# Minibinder interface on a Glaciimonas cupin

A lone arginine, next to last in the chain, marks one side of the binding site on this cupin from Glaciimonas sp. PCH181. The rest of the site is an exposed strand, hydrophobic at one end and charged at the other, and a loop carrying two histidines. The binder is a helical protein of 64 residues.

Target sequence: MEREEFANILLNEGFAEGIVVDKESNGFLDSHVHPFEAKALILSGELSLRVGDTEQLYQPGQVFHLPANTLHSERYGSVGVSYLVGRK

Starting binder: PPSLEELLRNRRFRFALKRAMRERIREILERAGLGDQIPFVLGAFEDMWDFFEQELRREARRAR

Every structure and outcome here comes from computational prediction, with nothing measured in an assay.

At the start, the binder's helix 2 lies against the target's Lys23, Glu24 and Leu29. Helix 3 runs from the target's histidine loop (His32 to Phe36), past Arg87, to the strand at Ile19 to Asp22. Substitutions are all in the binder, and each variant is built on and compared with the working design, the best one so far.

## Helix 3 and the histidine loop

E46S+D50E underperforms the starting design in silico. In that design, binder Glu46 forms a salt bridge with target Lys23 and rests on Leu29, while binder Asp50 lies against target Val21 and pairs with Arg87. The variant has no reliable predicted placement, so its contacts are unknown. Serine gives up both charge and reach, whereas glutamate keeps the charge, which makes E46S the likelier cause.

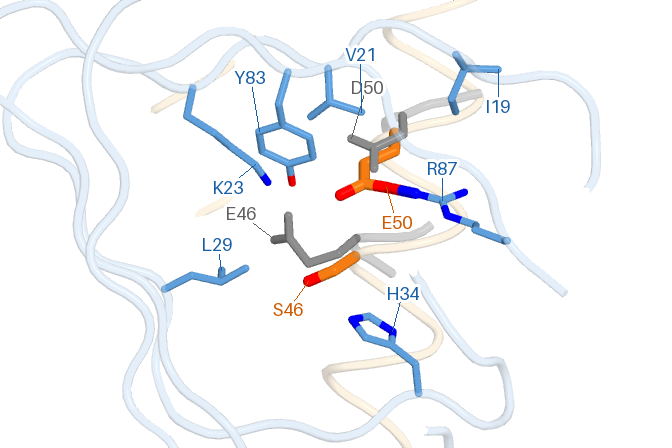
E46S and D50E near target Val21, Lys23, Leu29 and Arg87, with old side chains gray, new ones orange and target residues blue. Each close-up shows one of several predicted models, with close polar atoms joined by dashes; the discussion ignores those that don't recur across predictions.

F40T+L42F performs on a par with the working design. Binder Phe40 covers target Val33 and Pro35, whereas the smaller threonine only grazes Val33. At position 42, leucine and phenylalanine both just brush target His32. The ring's packing at position 40 therefore seems dispensable.

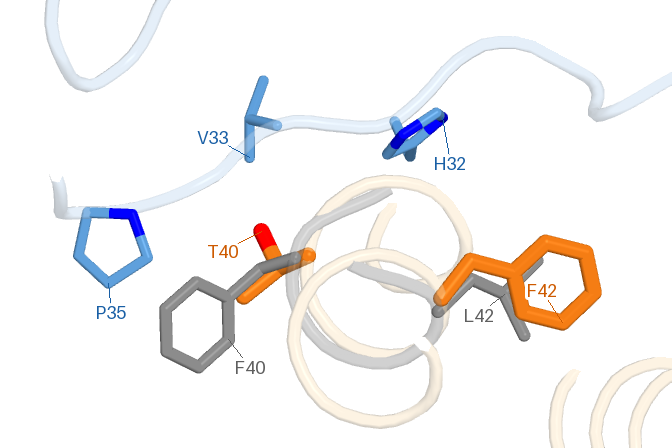
F40T and L42F beside target His32, Val33 and Pro35.

R11K+F40Y outperforms the working design and replaces it. Binder Arg11 only skims target Asp22 and Lys23, but Lys11 settles against Asp22 and forms a salt bridge with it. Tyr40 keeps the contact with target Val33, though not Pro35. Elsewhere, binder Gly43 loses its backbone hydrogen bond to target His34, and binder Asp47 its salt bridge to Arg87. The new charge pair plausibly explains the gain, although neither substitution is tested alone.

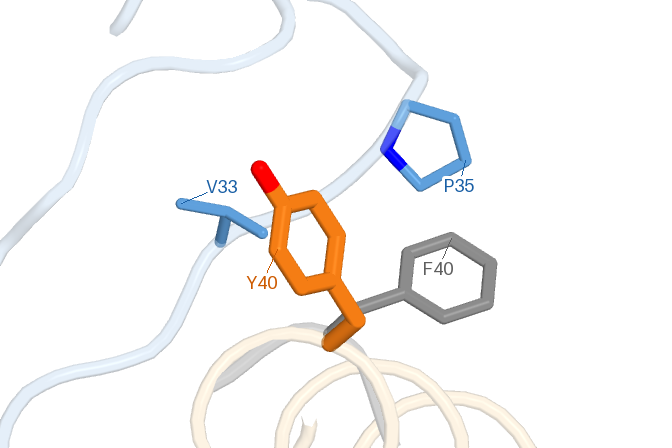
F40Y with target Val33 and Pro35.

## The charged strand and Arg87

With F15Q+K18F, the design underperforms. Binder Phe15 had been lying across the target's Asp22 to Glu24 stretch, with binder Lys18 close to the like charge of target Lys23. Removing that repulsion might be expected to help, but the model no longer finds a convincing pose. Glutamine may be a poor stand-in for a flat, nonpolar ring, though the phenylalanine at 18 could also be responsible.

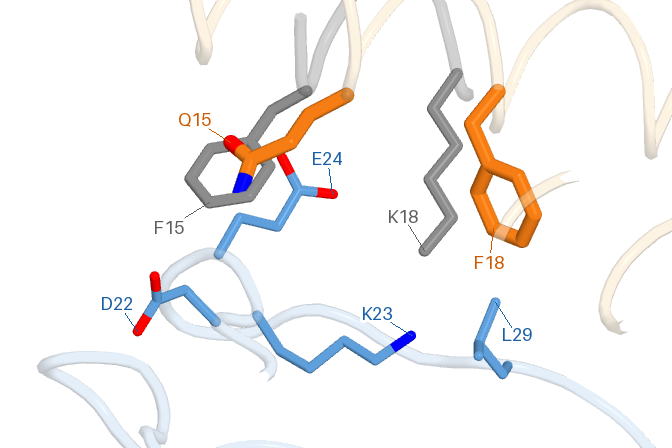
F15Q and K18F near target Asp22, Lys23, Glu24 and Leu29.

S3T+F51D outperforms by a wide margin and becomes the working design. Binder Phe51 makes no steady contact with the target, whereas Asp51 forms a salt bridge with target Arg87. Binder Arg19 also gains packing against target Glu24. Position 3, in a loop, stays out of contact either way. The gain most likely comes from turning an idle hydrophobic group into a partner for the arginine.

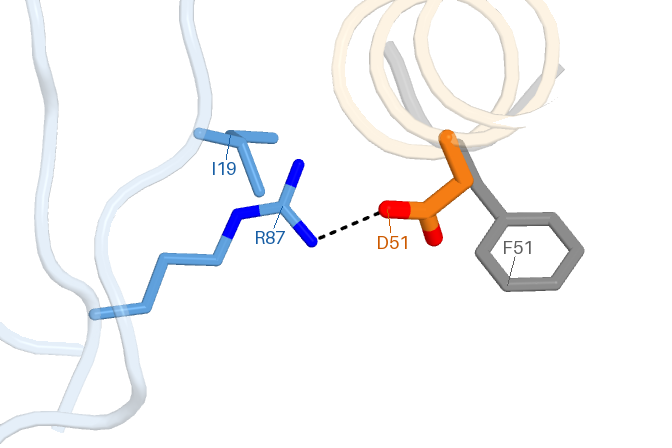
F51D with target Ile19 and Arg87.

F15H+D50M underperforms heavily. Where binder Phe15 spans target Asp22, Lys23 and Glu24, the smaller, more polar histidine reaches only Glu24. Met50 still lies on target Val21 but has no charge to continue Asp50's salt bridge with Arg87. New contacts from binder Arg26 to target Asp30 and from binder Glu46 to target His34 evidently do not compensate.

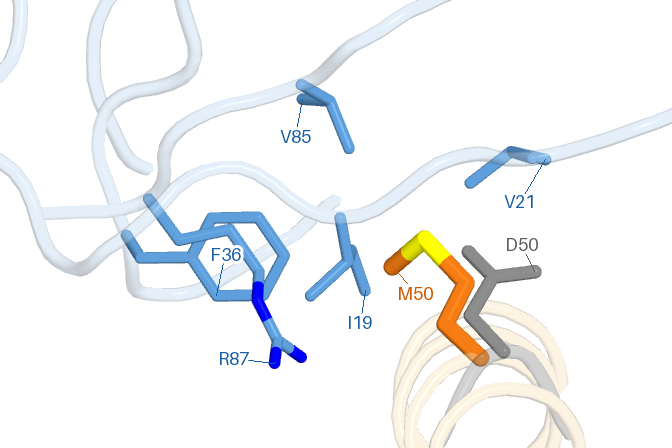
D50M among target Ile19, Val21, Phe36, Val85 and Arg87.

I28T+E46S also falls far below the working design. No dependable pose emerges. Binder Ile28 has no regular target contact to lose, although threonine could disturb the binder's own packing. Serine at 46 again removes the acid that pairs with target Lys23 and leans on Leu29. Its presence in both this variant and E46S+D50E strengthens the inference that Glu46 is needed.

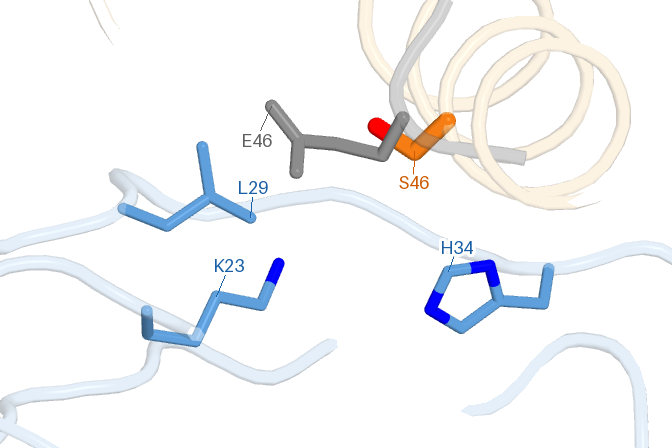
E46S near target Lys23, Leu29 and His34.

R26N+R57F leaves performance about level, and is not kept. Binder Arg57 lies against target Val20, hydrogen-bonds to its backbone and forms a salt bridge with Asp22. Phe57 does none of this, and Asn26 gives up Arg26's light touch on target Asp30. The contacts do not explain why so much can go at no evident cost.

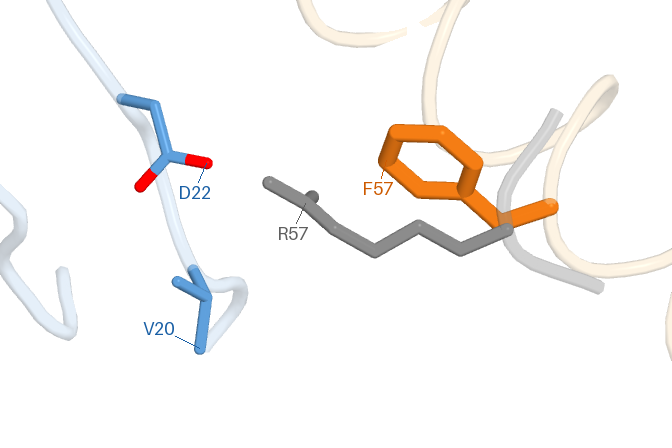
R57F beside target Val20 and Asp22.

For F15Y+E46A, the result is severe underperformance. The binder is not placed with any certainty. Both original residues contact target Lys23, Phe15 by packing and Glu46 by charge. Alanine cannot form the salt bridge and has little reach toward target Leu29. Tyrosine adds only a hydroxyl to the ring, but its effect cannot be separated from the loss of Glu46.

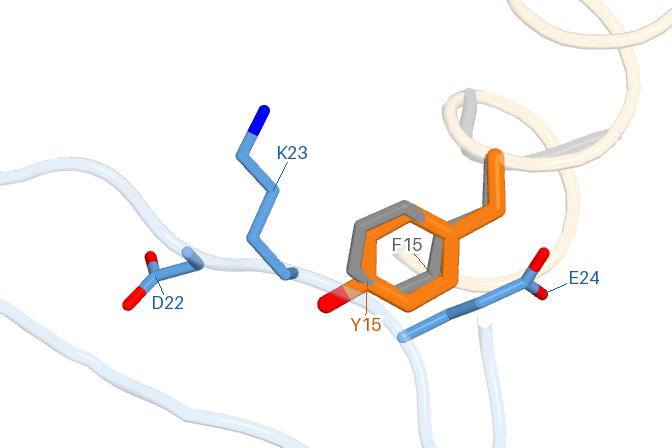
F15Y with target Asp22, Lys23 and Glu24.

F15L+D50Y underperforms sharply, again without a trustworthy pose. Leucine keeps binder position 15 hydrophobic but lacks the flat face that phenylalanine lays over target Asp22 to Glu24. Tyrosine puts a large neutral ring where binder Asp50 meets target Val21 and Arg87. Either change could account for the result.

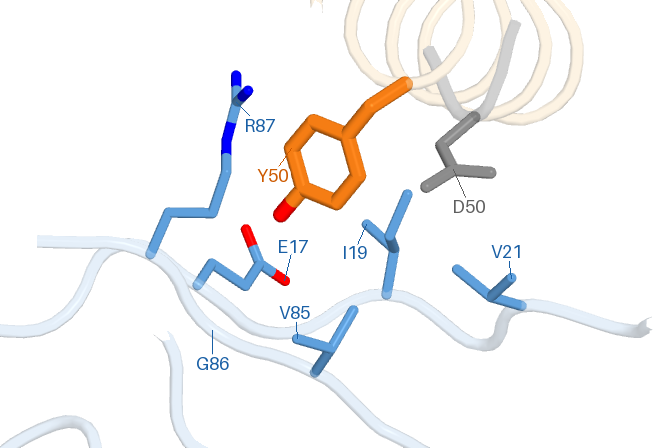
D50Y among target Glu17, Ile19, Val21, Val85 and Arg87.

## The middle of helix 3

L34R+L42I outperforms the working design and is carried forward. Binder position 34, in the loop before helix 3, has no steady target contact as leucine or arginine. Leu42 has none at this stage either, while Ile42 lightly touches target Leu29 and His32. Such faint contacts explain little, and the benefit may instead lie in how the binder holds its helices.

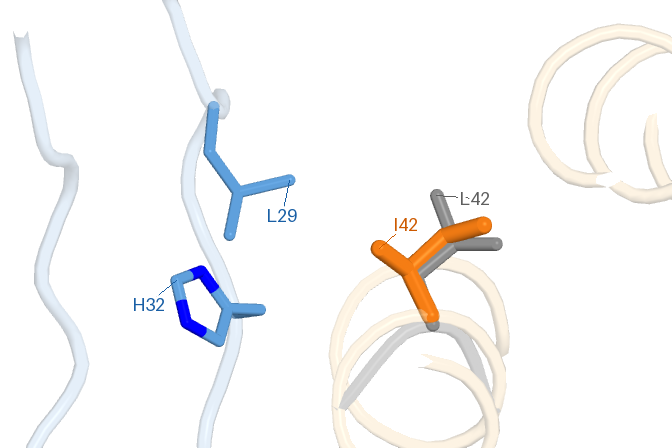
L42I beside target Leu29 and His32.

D50E+A63R makes no appreciable difference. In the current working design, binder Asp50 lies on target Val21 without a steady salt bridge to Arg87. The longer glutamate keeps the packing and restores the bridge, perhaps redundantly now that binder Asp51 supplies one. Position 63 stays clear of the target. This tolerance of Glu50, albeit in a different background, again points to E46S as the problem in E46S+D50E.

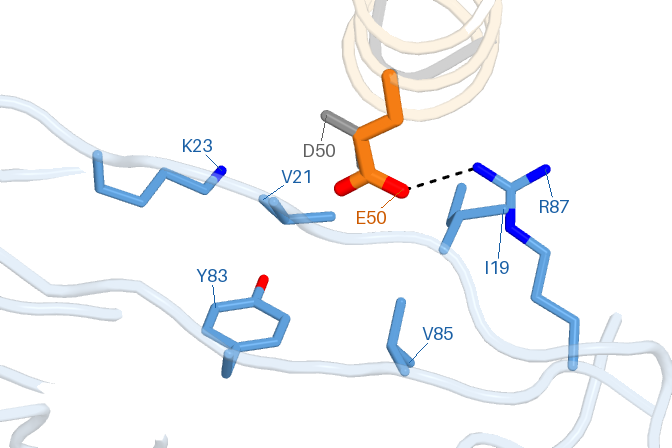
D50E near target Ile19, Val21, Lys23 and Arg87.

D47L+D50Y underperforms by a large margin. Binder Asp47 hydrogen-bonds to target His34, packs against His34 and Phe36, and makes a hydrogen bond involving backbone with Arg87. Leucine retains only the Phe36 contact, and Tyr50 lies on target Ile19 instead of Val21. Binder Ile42 packs more closely on target His32, but the salt bridges from binder Asp51 to target Arg87 and binder Arg57 to target Asp22 both disappear. Hydrophobic groups appear unable to replace this polar network.

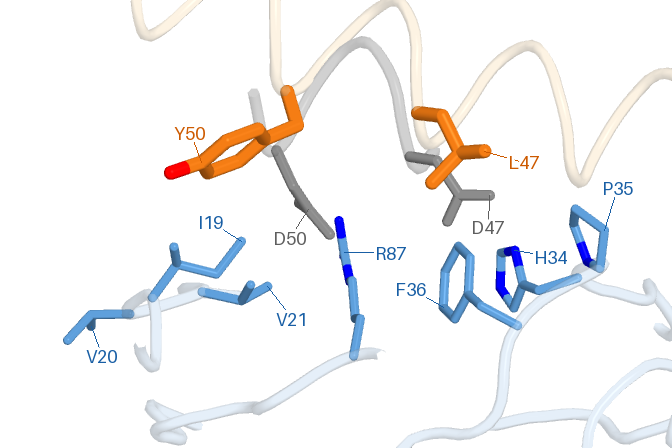
D47L and D50Y with target Ile19, Val21, His34, Phe36 and Arg87.

## The rim and the binder's outer positions

E5F+M48A neither outperforms nor underperforms. Binder positions 5, in helix 1, and 48, in helix 3, have no lasting contact with the target before or after. That fits the flat result, despite large changes in side-chain character.

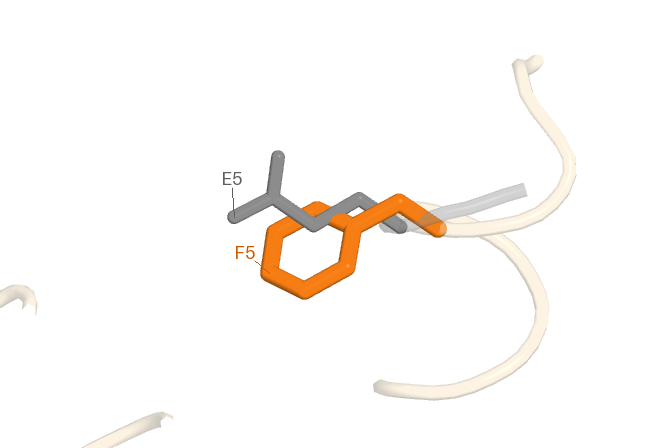
E5F, with no target residue close enough to be drawn.

R26H+I42Y strongly underperforms. Tyr42 packs against target Asp30, in place of isoleucine's light contact with Leu29 and His32, and His26 loses Arg26's brush with Asp30. Further along helix 3, binder Asp47 and Asp51 lose their respective hydrogen bond and salt bridge to target Arg87, and binder Asp50 leaves target Val21. Since asparagine at 26 is tolerated, the tyrosine may be displacing the helix. Bulk alone is not a full explanation, given the earlier neutral variant with Phe42.

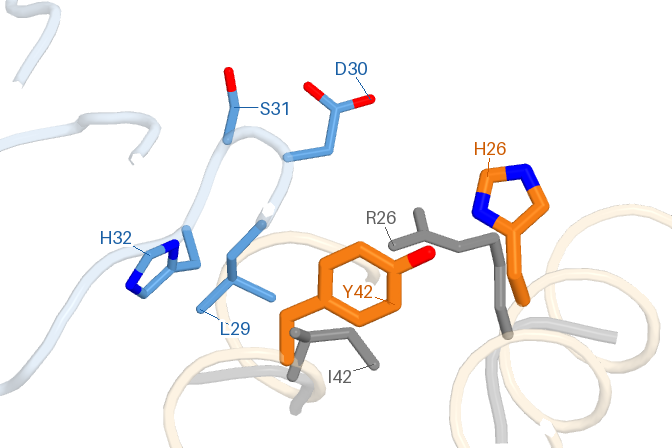
I42Y and R26H near target Leu29, Asp30, Ser31 and His32.

The E5A+F15R variant underperforms. Binder Arg15 packs only on target Glu24, giving up phenylalanine's contacts with Asp22 and Lys23, and binder Lys11 loses its salt bridge to Asp22. Position 5 remains away from the target, so F15R is the probable cause. Even between two target acids, a ring seems to serve better than a positive charge.

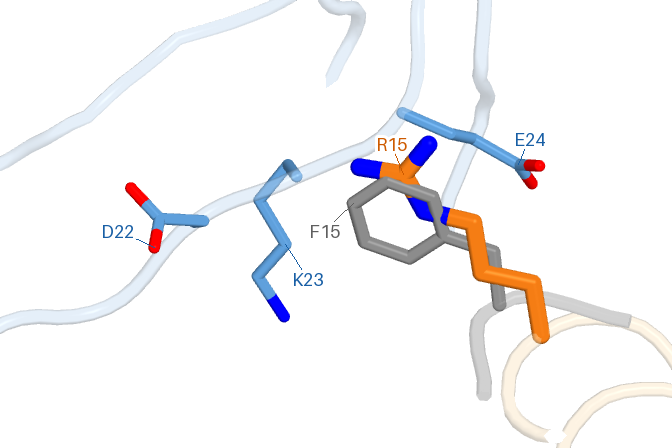
F15R with target Asp22, Lys23 and Glu24.

E5F+A63R matches the working design. Neither binder position engages the target with its old or new side chain, and both substitutions have already appeared in neutral variants.

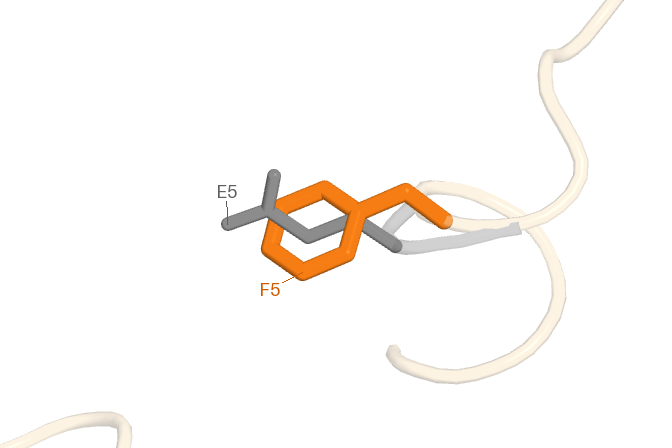
E5F, with no target residue near enough to show.

Performance is essentially unchanged with R9Q+R24E. Binder positions 9 and 24 have no steady target contacts in either form. Removing one positive charge and reversing another seems to matter little outside the interface.

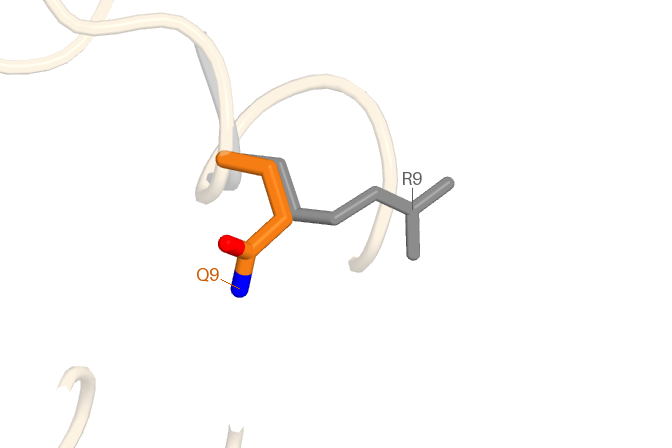
R9Q, with no target residue within drawing range.

K18R+Y40V comes out even with the working design and is not adopted. Binder Arg18 keeps a like charge near target Lys23, and Val40 packs on target Val33 as tyrosine does. Binder Arg57 loses its salt bridge to target Asp22 without an evident penalty, in keeping with R26N+R57F.

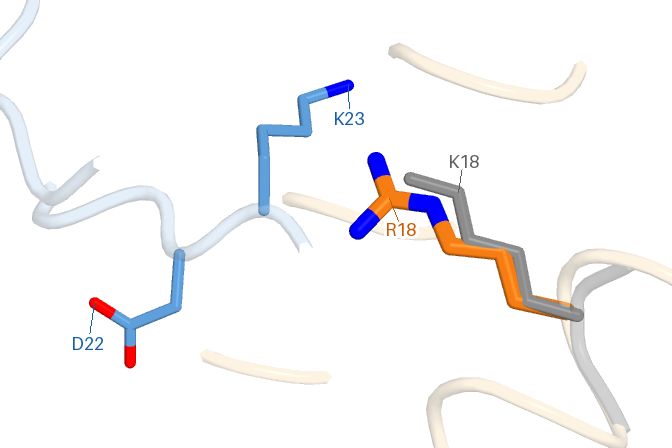
K18R beside target Asp22 and Lys23.

## The assembled interface

The best design overall is the one reached with L34R+L42I, carrying S3T+R11K+L34R+F40Y+L42I+F51D. It far outperforms the starting design in silico, and its interface is predicted with confidence.

Final binder: PPTLEELLRNKRFRFALKRAMRERIREILERAGRGDQIPYVIGAFEDMWDDFEQELRREARRAR

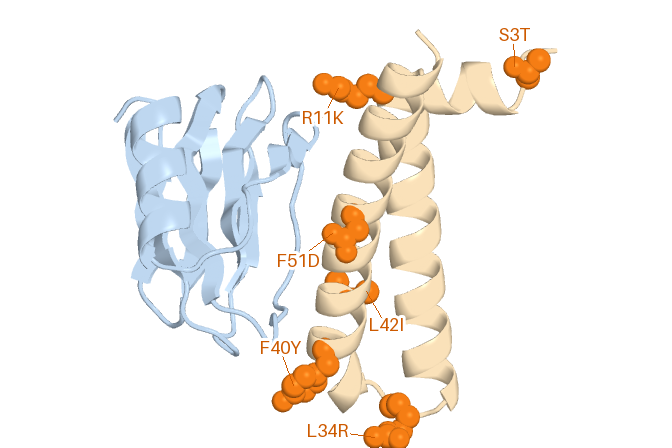
The whole final complex, with the target pale blue, the binder pale orange and side chains that differ from the start as orange spheres.

## What this target wants

The predictions favor acidic side chains along helix 3, facing the target's basic residues and His34. That means glutamate at binder position 46 for target Lys23, aspartate at 47 for His34 and Arg87, and aspartate at 51 for Arg87. Position 50, over target Val21, accepts aspartate or glutamate. On helix 2, the predictions favor phenylalanine at 15 across target Asp22 to Glu24, with lysine at 11 to pair with Asp22. Because substitutions come in pairs, these assignments are inferences.

At the histidine loop, isoleucine at binder position 42 belongs to the best design, and position 40 can meet target Val33 with a ring or a valine. Binder Pro39 packs on target His32 and Leu71 and forms a backbone hydrogen bond with Val33. It is never varied, nor are binder Arg19, Arg22 and Gln54, which meet target Glu24, Leu29 and Ile19 respectively. Binder Arg57 appears replaceable despite its contacts.

The predictions argue against replacing binder Phe15, shortening Glu46 to serine or alanine, putting leucine at 47, using methionine or tyrosine at 50, and placing tyrosine at 42.